The site on this GIY-YIG domain-containing protein from Alteromonadaceae posed a problem of mixed chemistry. Arginines and lysines surrounded exposed aromatic rings and polar strand residues, so a binder had to complement positive charge, cover nonpolar surface and satisfy hydrogen-bonding groups all at once. All structures and binding effects described here came from computation rather than measurement.

The target sequence was: MAQSITANAGSTHQGSINTQWYLYLIENKLGQLYTGITTEPKRRIAQHRGELKGGAKALKGKSPLVFRAVFEVANKSEASKLEYAVKKMSRLQKDNIINKGQLNELPCIKSQFDV

The starting design, a 74-residue helical minibinder, was: QILSSDEIEDKMESLVDLMEKNPGNIEILYMLRDQFEELYLYAVKNIDSDEDYTEKISDYYFDVEVLIDKAEAQ

Backbone model:
Amino acid sequence: MAQSITANAGSTHQGSINTQWYLYLIENKLGQLYTGITTEPKRRIAQHRGELKGGAKALKGKSPLVFRAVFEVANKSEASKLEYAVKKMSRLQKDNIINKGQLNELPCIKSQFDV
Amino acid sequence: QILSSDEIEDKMESLVDLMEKNPGNIEILYMLRDQFEELYLYAVKNIDSDEDYTEKISDYYFDVEVLIDKAEAQ
């Protein structure tokens, strides 16, 4: 079956039919919410914490950073569409996703990525 | 009209330079938010397997939003 690493032309990861995509929300100590997509939530939060190269500058130095929600998404195209839609949501709408533990029909699985 | 990976990086660098030089200028920050959003939508539609520019653009978009919040609170 699919693996988490799919070779492509060049050096970057590219989603494949069997690569799992996720949409996540991270909250910093100031209560600000970052919405993103990735195939590797643990790598992304490490980047945002400054433990790895990359990540949002505005999240560094504002630990603790915690996942407030993580959702499995079928593929990169759907993840990108959801990312854009969630980024445009009001804070109230994002809070409702977090409190309900649900985005559309997708259940929150953040406990699998608690670090 | 497909931008190369170098052209996308050049555009990002130009926008980041403006952000760093104008962190308290609300009118510039609003323009930058729009520009990063446009660049994000472009990158999503034209994803290049060699690099994941959507992650970088998403990060800069958040950084601009934080600066906007700070400037609006002044």
């Amino acid at each position: 079956m699919a693996q988490s690493i799919t070779a492509n032309a060049g050096s970057t990861h590219q989603g494949s039919i069997n690569t799992q995509w996720y949409l996540y929300l991270i909250e910093n100590k100031l209560g600000q919410l970052y919405t993103g997509i990735t195939t590797e939530p643990k790598r992304r939060i490490a980047q945002h914490r400054g433990e790895l190269k990359g990540g949002a500058k505005a999240l560094k130095g504002k630990s603790p950073l915690v996942f407030r929600a993580v959702f499995e998404v079928a593929n990169k195209s759907e993840a990108s569409k959801l990312e854009y839609a969630v980024k445009k949501m009001s804070r109230l709408q994002k809070d409702n996703i977090i409190n309900k533990g649900q985005l559309n029909e997708l259940p929150c699985i953040k406990s699998q990525f608690d670090v | 009209q497909i931008l190369s990976s170098d052209e996308i990086e050049d555009k990002m660098e130009s926008l980041v330079d403006l952000m760093e030089k104008n962190p308290g200028n609300i009118e510039i920050l609003y323009m930058l938010r729009d520009q990063f959003e446009e660049l994000y939508l472009y990158a999503v539609k034209n994803i290049d397997s060699d690099e994941d520019y959507t992650e970088k653009i998403s990060d800069y978009y958040f950084d601009v939003e934080v600066l906007i919040d700070k400037a609006e609170a002044q």

Its second helix lay against the target helix bearing Y84, while its third ran past target R43, R44, Y34 and A58. A script chose the swaps, always in the binder, and each design was made from and compared with the incumbent, the best design so far.

The first design, D50->N/F62->I, altered a loop residue with no steady contact and a helix 3 ring resting on target Y34, A58 and L59. It ranked far lower, and no reliable binding pose emerged. Isoleucine may have covered that patch less well than a flat ring, although the loop swap could also have contributed.

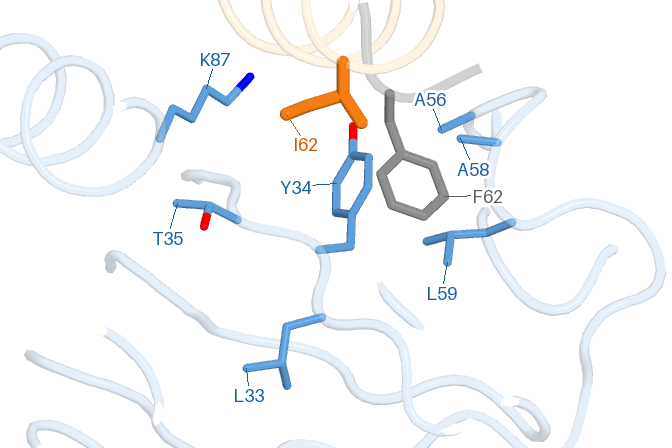
F62->I beside target Y34, A58 and L59, with the old side chain in gray, the new one in orange and target residues in blue. Throughout, dashed lines are the polar contacts of just the one model drawn; only those that persist from model to model count as bonds in the text.

R33->F/D69->N changed positions in helices 2 and 3, neither in steady contact with the target. Predicted binding was stronger, and this design became the incumbent. The new residues also stayed off the target, but binder D48 and S49 engaged target K76, and binder E51 hydrogen-bonded to target T38. Any benefit was presumably indirect.

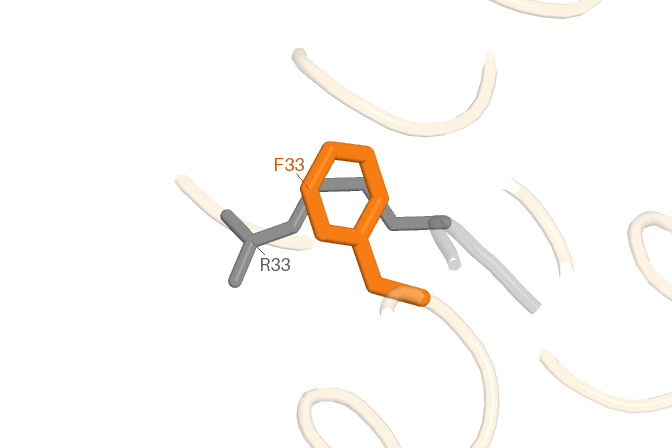
R33->F, with no target residue near enough to be drawn.

In T54->K/F62->G, the helix 3 threonine had packed on target W21 and I37 and hydrogen-bonded to K76, while the phenylalanine had covered the patch around target Y34. The pair was predicted to be strongly deleterious. The lysine kept the packing and bonded to target S80, but glycine only grazed the patch. Lost nonpolar coverage and glycine's poor helix propensity were plausible causes.

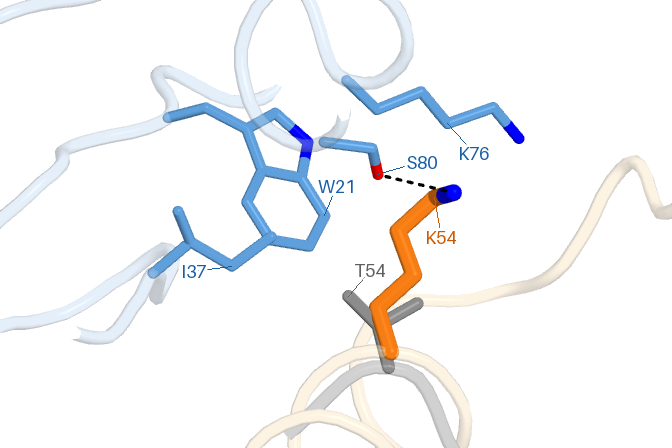
T54->K among target W21, I37, K76 and S80.

D50->E/E55->I involved a loop aspartate that brushed target K76 and a helix 3 glutamate that bonded to target T38 and paired with R43 and R44. Predicted binding was much weaker, with no dependable pose. Isoleucine offered the arginines no countercharge, a likelier cost than the longer acid in the loop.

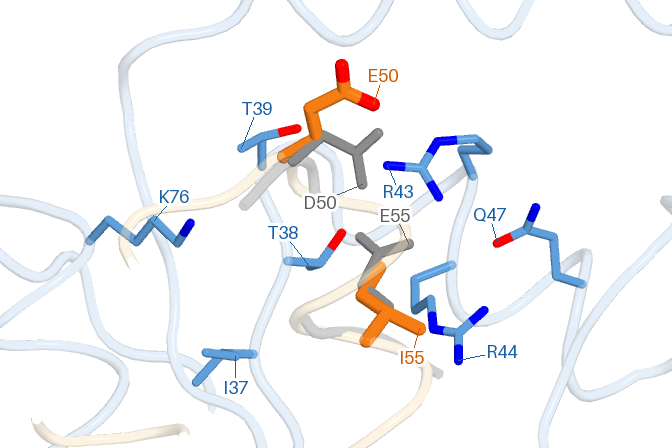
D50->E/E55->I near target T38, R43, R44 and K76.

E37->D/E51->N came next. In helix 2, E37 had contacted target Y84 and K88; early in helix 3, E51 had packed on target W21, hydrogen-bonded to T38 and T39, and formed a salt bridge with R43. This design fell far below the incumbent. D37 preserved its contacts, whereas N51 merely skimmed target K76, suggesting that the short, neutral amide could not hold the glutamate's network.

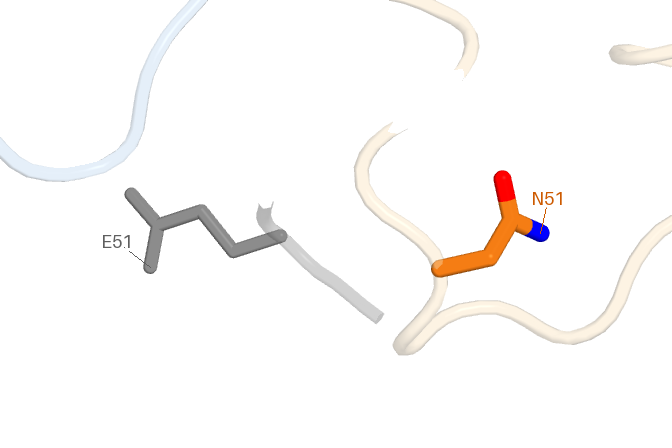
E51->N, with the old binder laid onto the new pose and no target residue close enough to appear.

E55->D/Y61->V shortened the acid facing target T38, R43 and R44 and replaced a helix 3 ring lying on target K87. The ranking dropped sharply. D55 retained the salt bridges but lost the bond to T38, and V61 made no lasting contact. Reduced reach at either position could have been responsible.

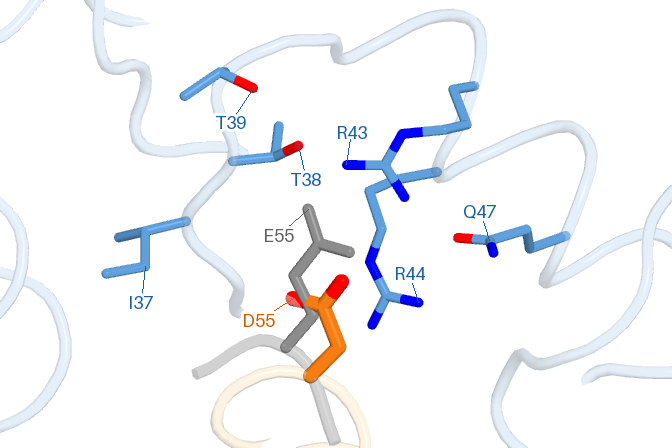
E55->D beside target T38, R43 and R44.

E51->Q/S58->K altered the glutamate at target T39 and R43 together with a helix 3 serine hydrogen-bonded to target Y34, E83, K87 and the T35 backbone. Much weaker binding was predicted. Glutamine made only glancing contacts despite matching glutamate's length. Lysine paired with target E83 and packed on I37, but this apparently could not replace the serine's network.

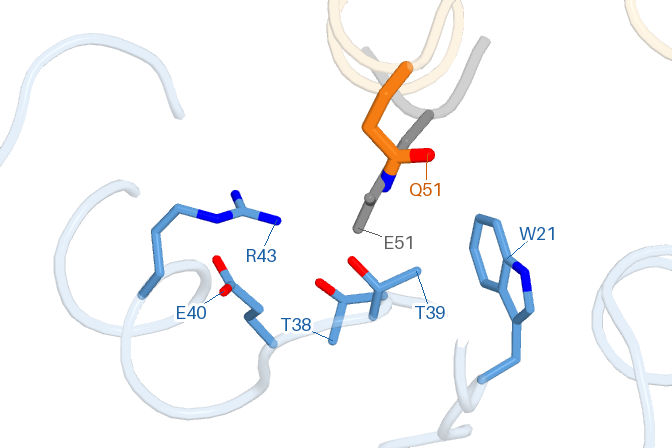
E51->Q near target W21, T38, T39 and R43.

I8->V/E37->D combined a helix 1 position away from the interface with the acid contacting target Y84 and K88. It ranked lower. D37 again kept its partners and V8 gained none, although binder D48 lost target K76 and binder T54 lost W21. The local contacts did not explain the decline.

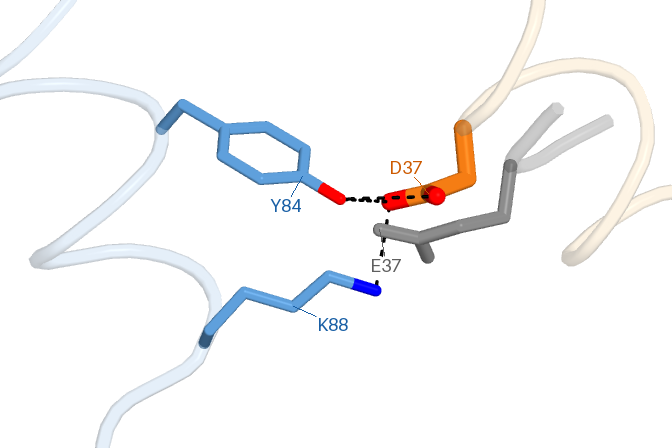
E37->D beside target Y84 and K88.

E37->D/Y40->F paired the same acid swap with one at a helix 2 tyrosine, which had packed on target Y84 and K87 and hydrogen-bonded to E83. The combination was predicted to be beneficial and became the incumbent. F40 kept the packing without the hydrogen bond, while D37 added packing on target K88. The hydroxyl thus seemed dispensable, perhaps because burying it offset its bond, but neither swap was tested alone.

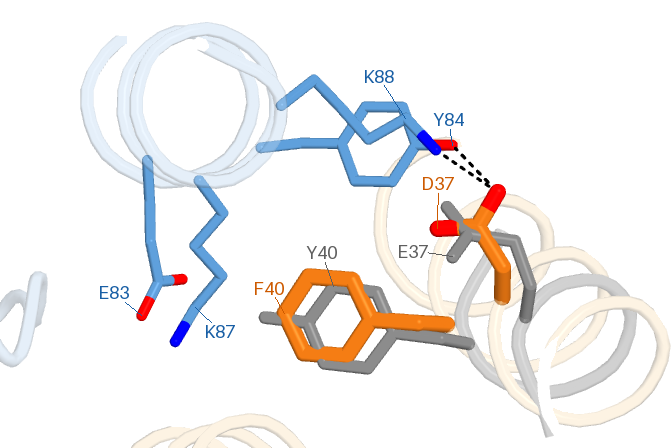
E37->D/Y40->F against target E83, Y84, K87 and K88.

S49->G/E51->D changed a loop serine whose backbone bonded to target K76 and the glutamate bridging target T38, T39 and R43. Predicted binding weakened greatly. Glycine preserved the backbone bond, but D51 paired with target K76 and, though still on W21, gave up the polar network. Charge without sufficient reach appeared inadequate.

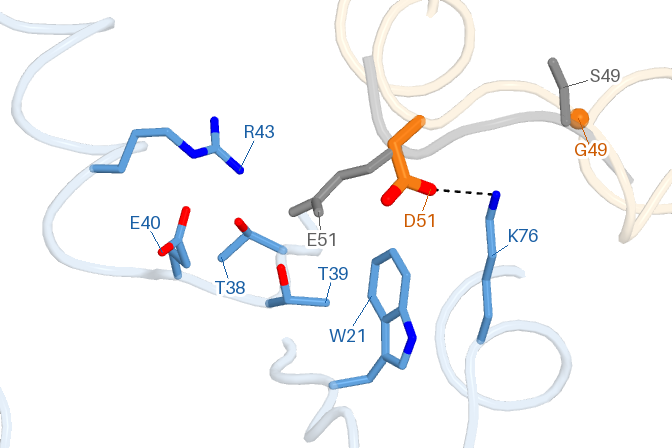
S49->G/E51->D near target W21, T39, R43 and K76.

E51->I/D59->Y replaced that glutamate and a helix 3 aspartate that had bonded to target Y34, paired with R44 and lain against G55 and A56. The design ranked far lower and yielded no credible pose. Both arginines stood to lose an acidic partner, and tyrosine may have been too bulky beside the target loop.

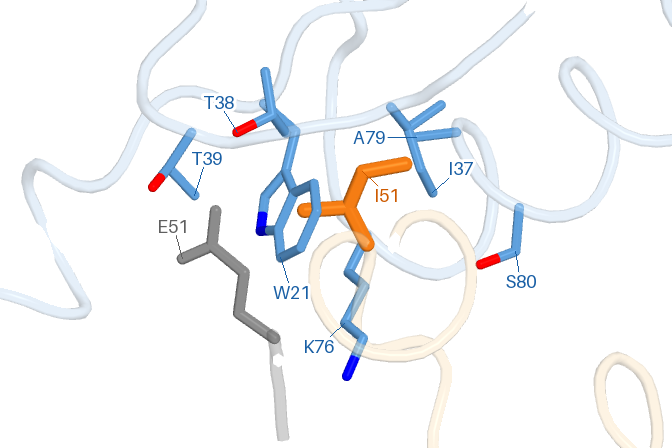
E51->I near target W21, T38 and T39, with the variant laid onto the earlier design's pose.

S58->N/D59->M changed the adjacent small residues that both hydrogen-bonded to target Y34. The predicted effect was severely deleterious, and the pose was again uncertain. Asparagine may have crowded the serine's site, while methionine could not reproduce the salt bridge to target R44.

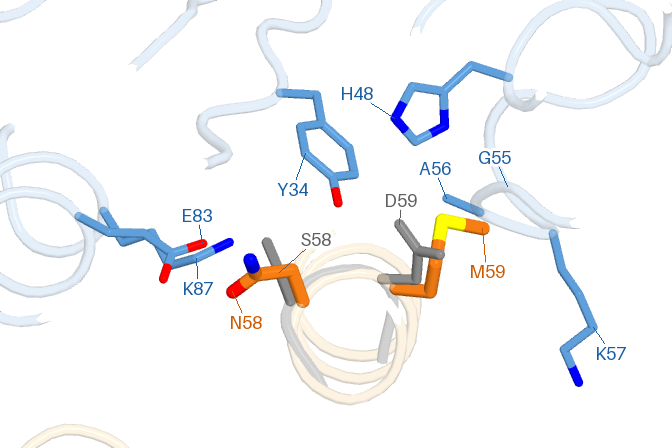
S58->N/D59->M near target Y34, A56, E83 and K87, with the variant laid onto the earlier design's pose.

In F62->W/V66->D, the old residues had both packed on target A58, with the ring also covering target Q32, L33, Y34 and L59. Predicted binding was weaker. Tryptophan additionally reached target A56 and D66 paired with target K62, but binder E51 lost its bond to target T38 and binder T54 left K76. The local gains may have come at the cost of seating the helix's other end.

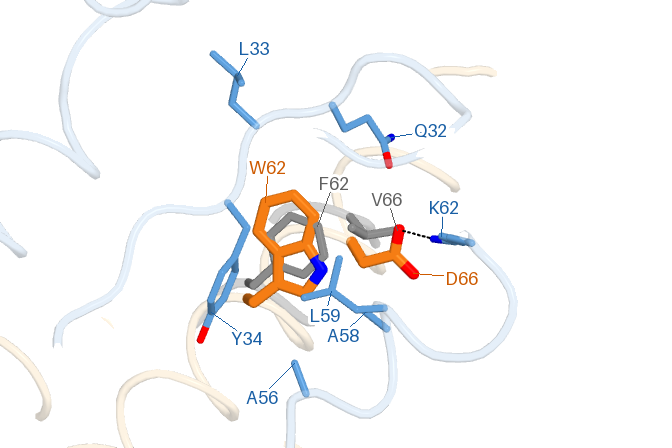
F62->W/V66->D near target Y34, A58, L59 and K62.

D50->G/E65->P affected residues that only brushed target K76 and K87, respectively. It ranked far beneath the incumbent, without a trustworthy pose. With so little contact at stake, a backbone effect seemed likely: proline disrupts helical hydrogen bonding, and glycine loosens loops.

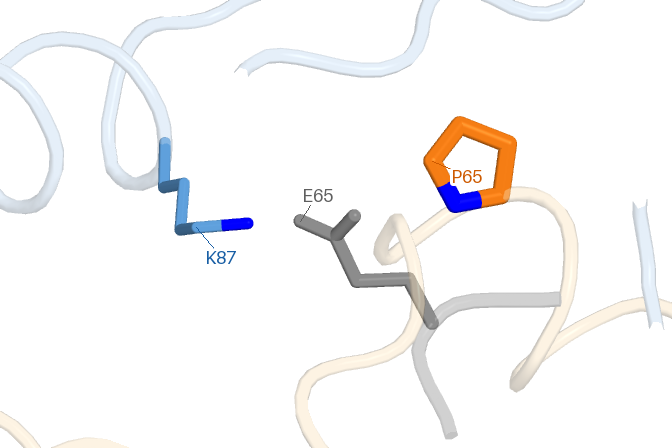
E65->P near target K87, with the variant laid onto the earlier design's pose.

E51->K/E65->Q reversed the charge facing target R43 and neutralized the acid at the edge of target K87. The swaps were predicted to be deleterious. K51 still packed on target W21 and T39, but lost the hydrogen bonds and brought positive charge near R43; Q65 packed on target Y34. The retained packing may explain why the decline was milder than with other replacements of E51.

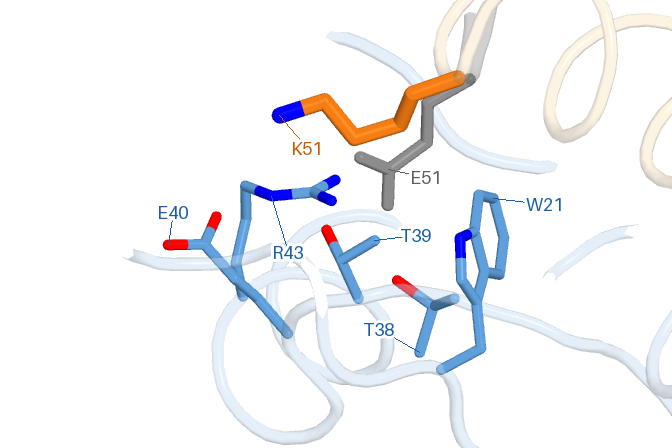
E51->K beside target W21, T39 and R43.

E51->Y/S58->D revisited the glutamate at target R43 and the serine between target Y34, E83 and K87. Binding was predicted to be far weaker. Y51 found no stable partner, and D58 gained a salt bridge to target K87 while approaching the like charge of E83. A site flanked by both charges probably suited a neutral hydroxyl better.

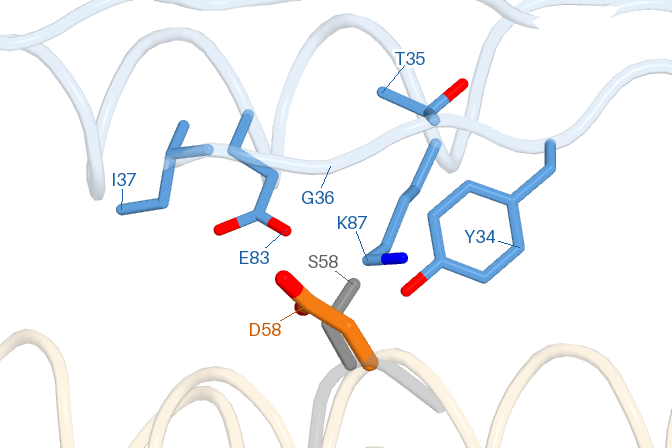
S58->D among target Y34, T35, E83 and K87.

F40->Y/L41->M altered neighboring helix 2 residues that both packed on target Y84, with F40 also touching K87. The design ranked much lower. Y40 regained its bond to target E83 and M41 stayed on Y84, but binder V44, E51 and T54 lost packing elsewhere. This was consistent with a preference for phenylalanine, although methionine could equally have shifted the helix.

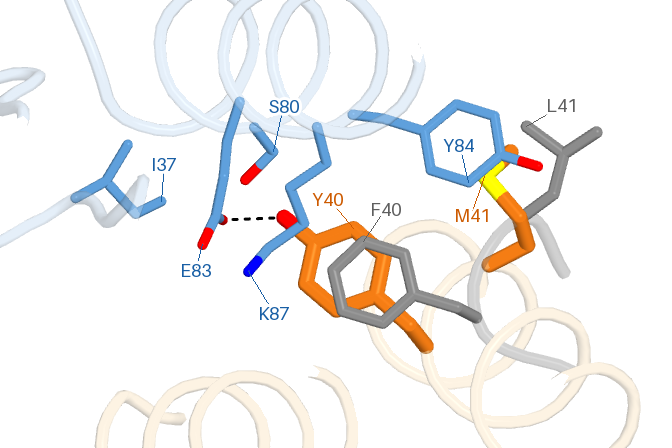
F40->Y/L41->M near target E83, Y84 and K87.

The best design overall therefore carried R33->F/E37->D/Y40->F/D69->N. It ranked far higher than the start and had a confidently predicted interface.

Its sequence was: QILSSDEIEDKMESLVDLMEKNPGNIEILYMLFDQFDELFLYAVKNIDSDEDYTEKISDYYFDVEVLINKAEAQ

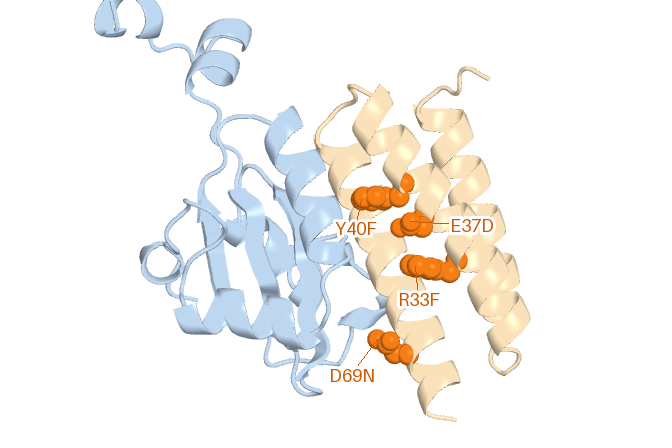
The final complex, with the target in pale blue, the binder in pale orange and side chains differing from the start as orange spheres.

Because swaps came in pairs, the preferences at single positions remained inferences. On binder helix 3, the predictions favored glutamates at 51 and 55, long enough to reach both target T38 and the nearby arginines, and aspartate at 59 for target Y34 and R44. They also favored threonine at 54 against target W21 and I37, a small neutral serine at 58 between target E83 and K87, tyrosine at 61 on K87, and phenylalanine at 62 over target Y34, A58 and L59. On helix 2, they favored an acid at 37 for target K88, with phenylalanine at 40 and leucine at 41 on target Y84. They disfavored shortening, neutralizing or reversing the helix 3 acids, enlarging or charging position 58, putting glycine or proline in that helix, and gaining new contacts at the expense of its existing polar network.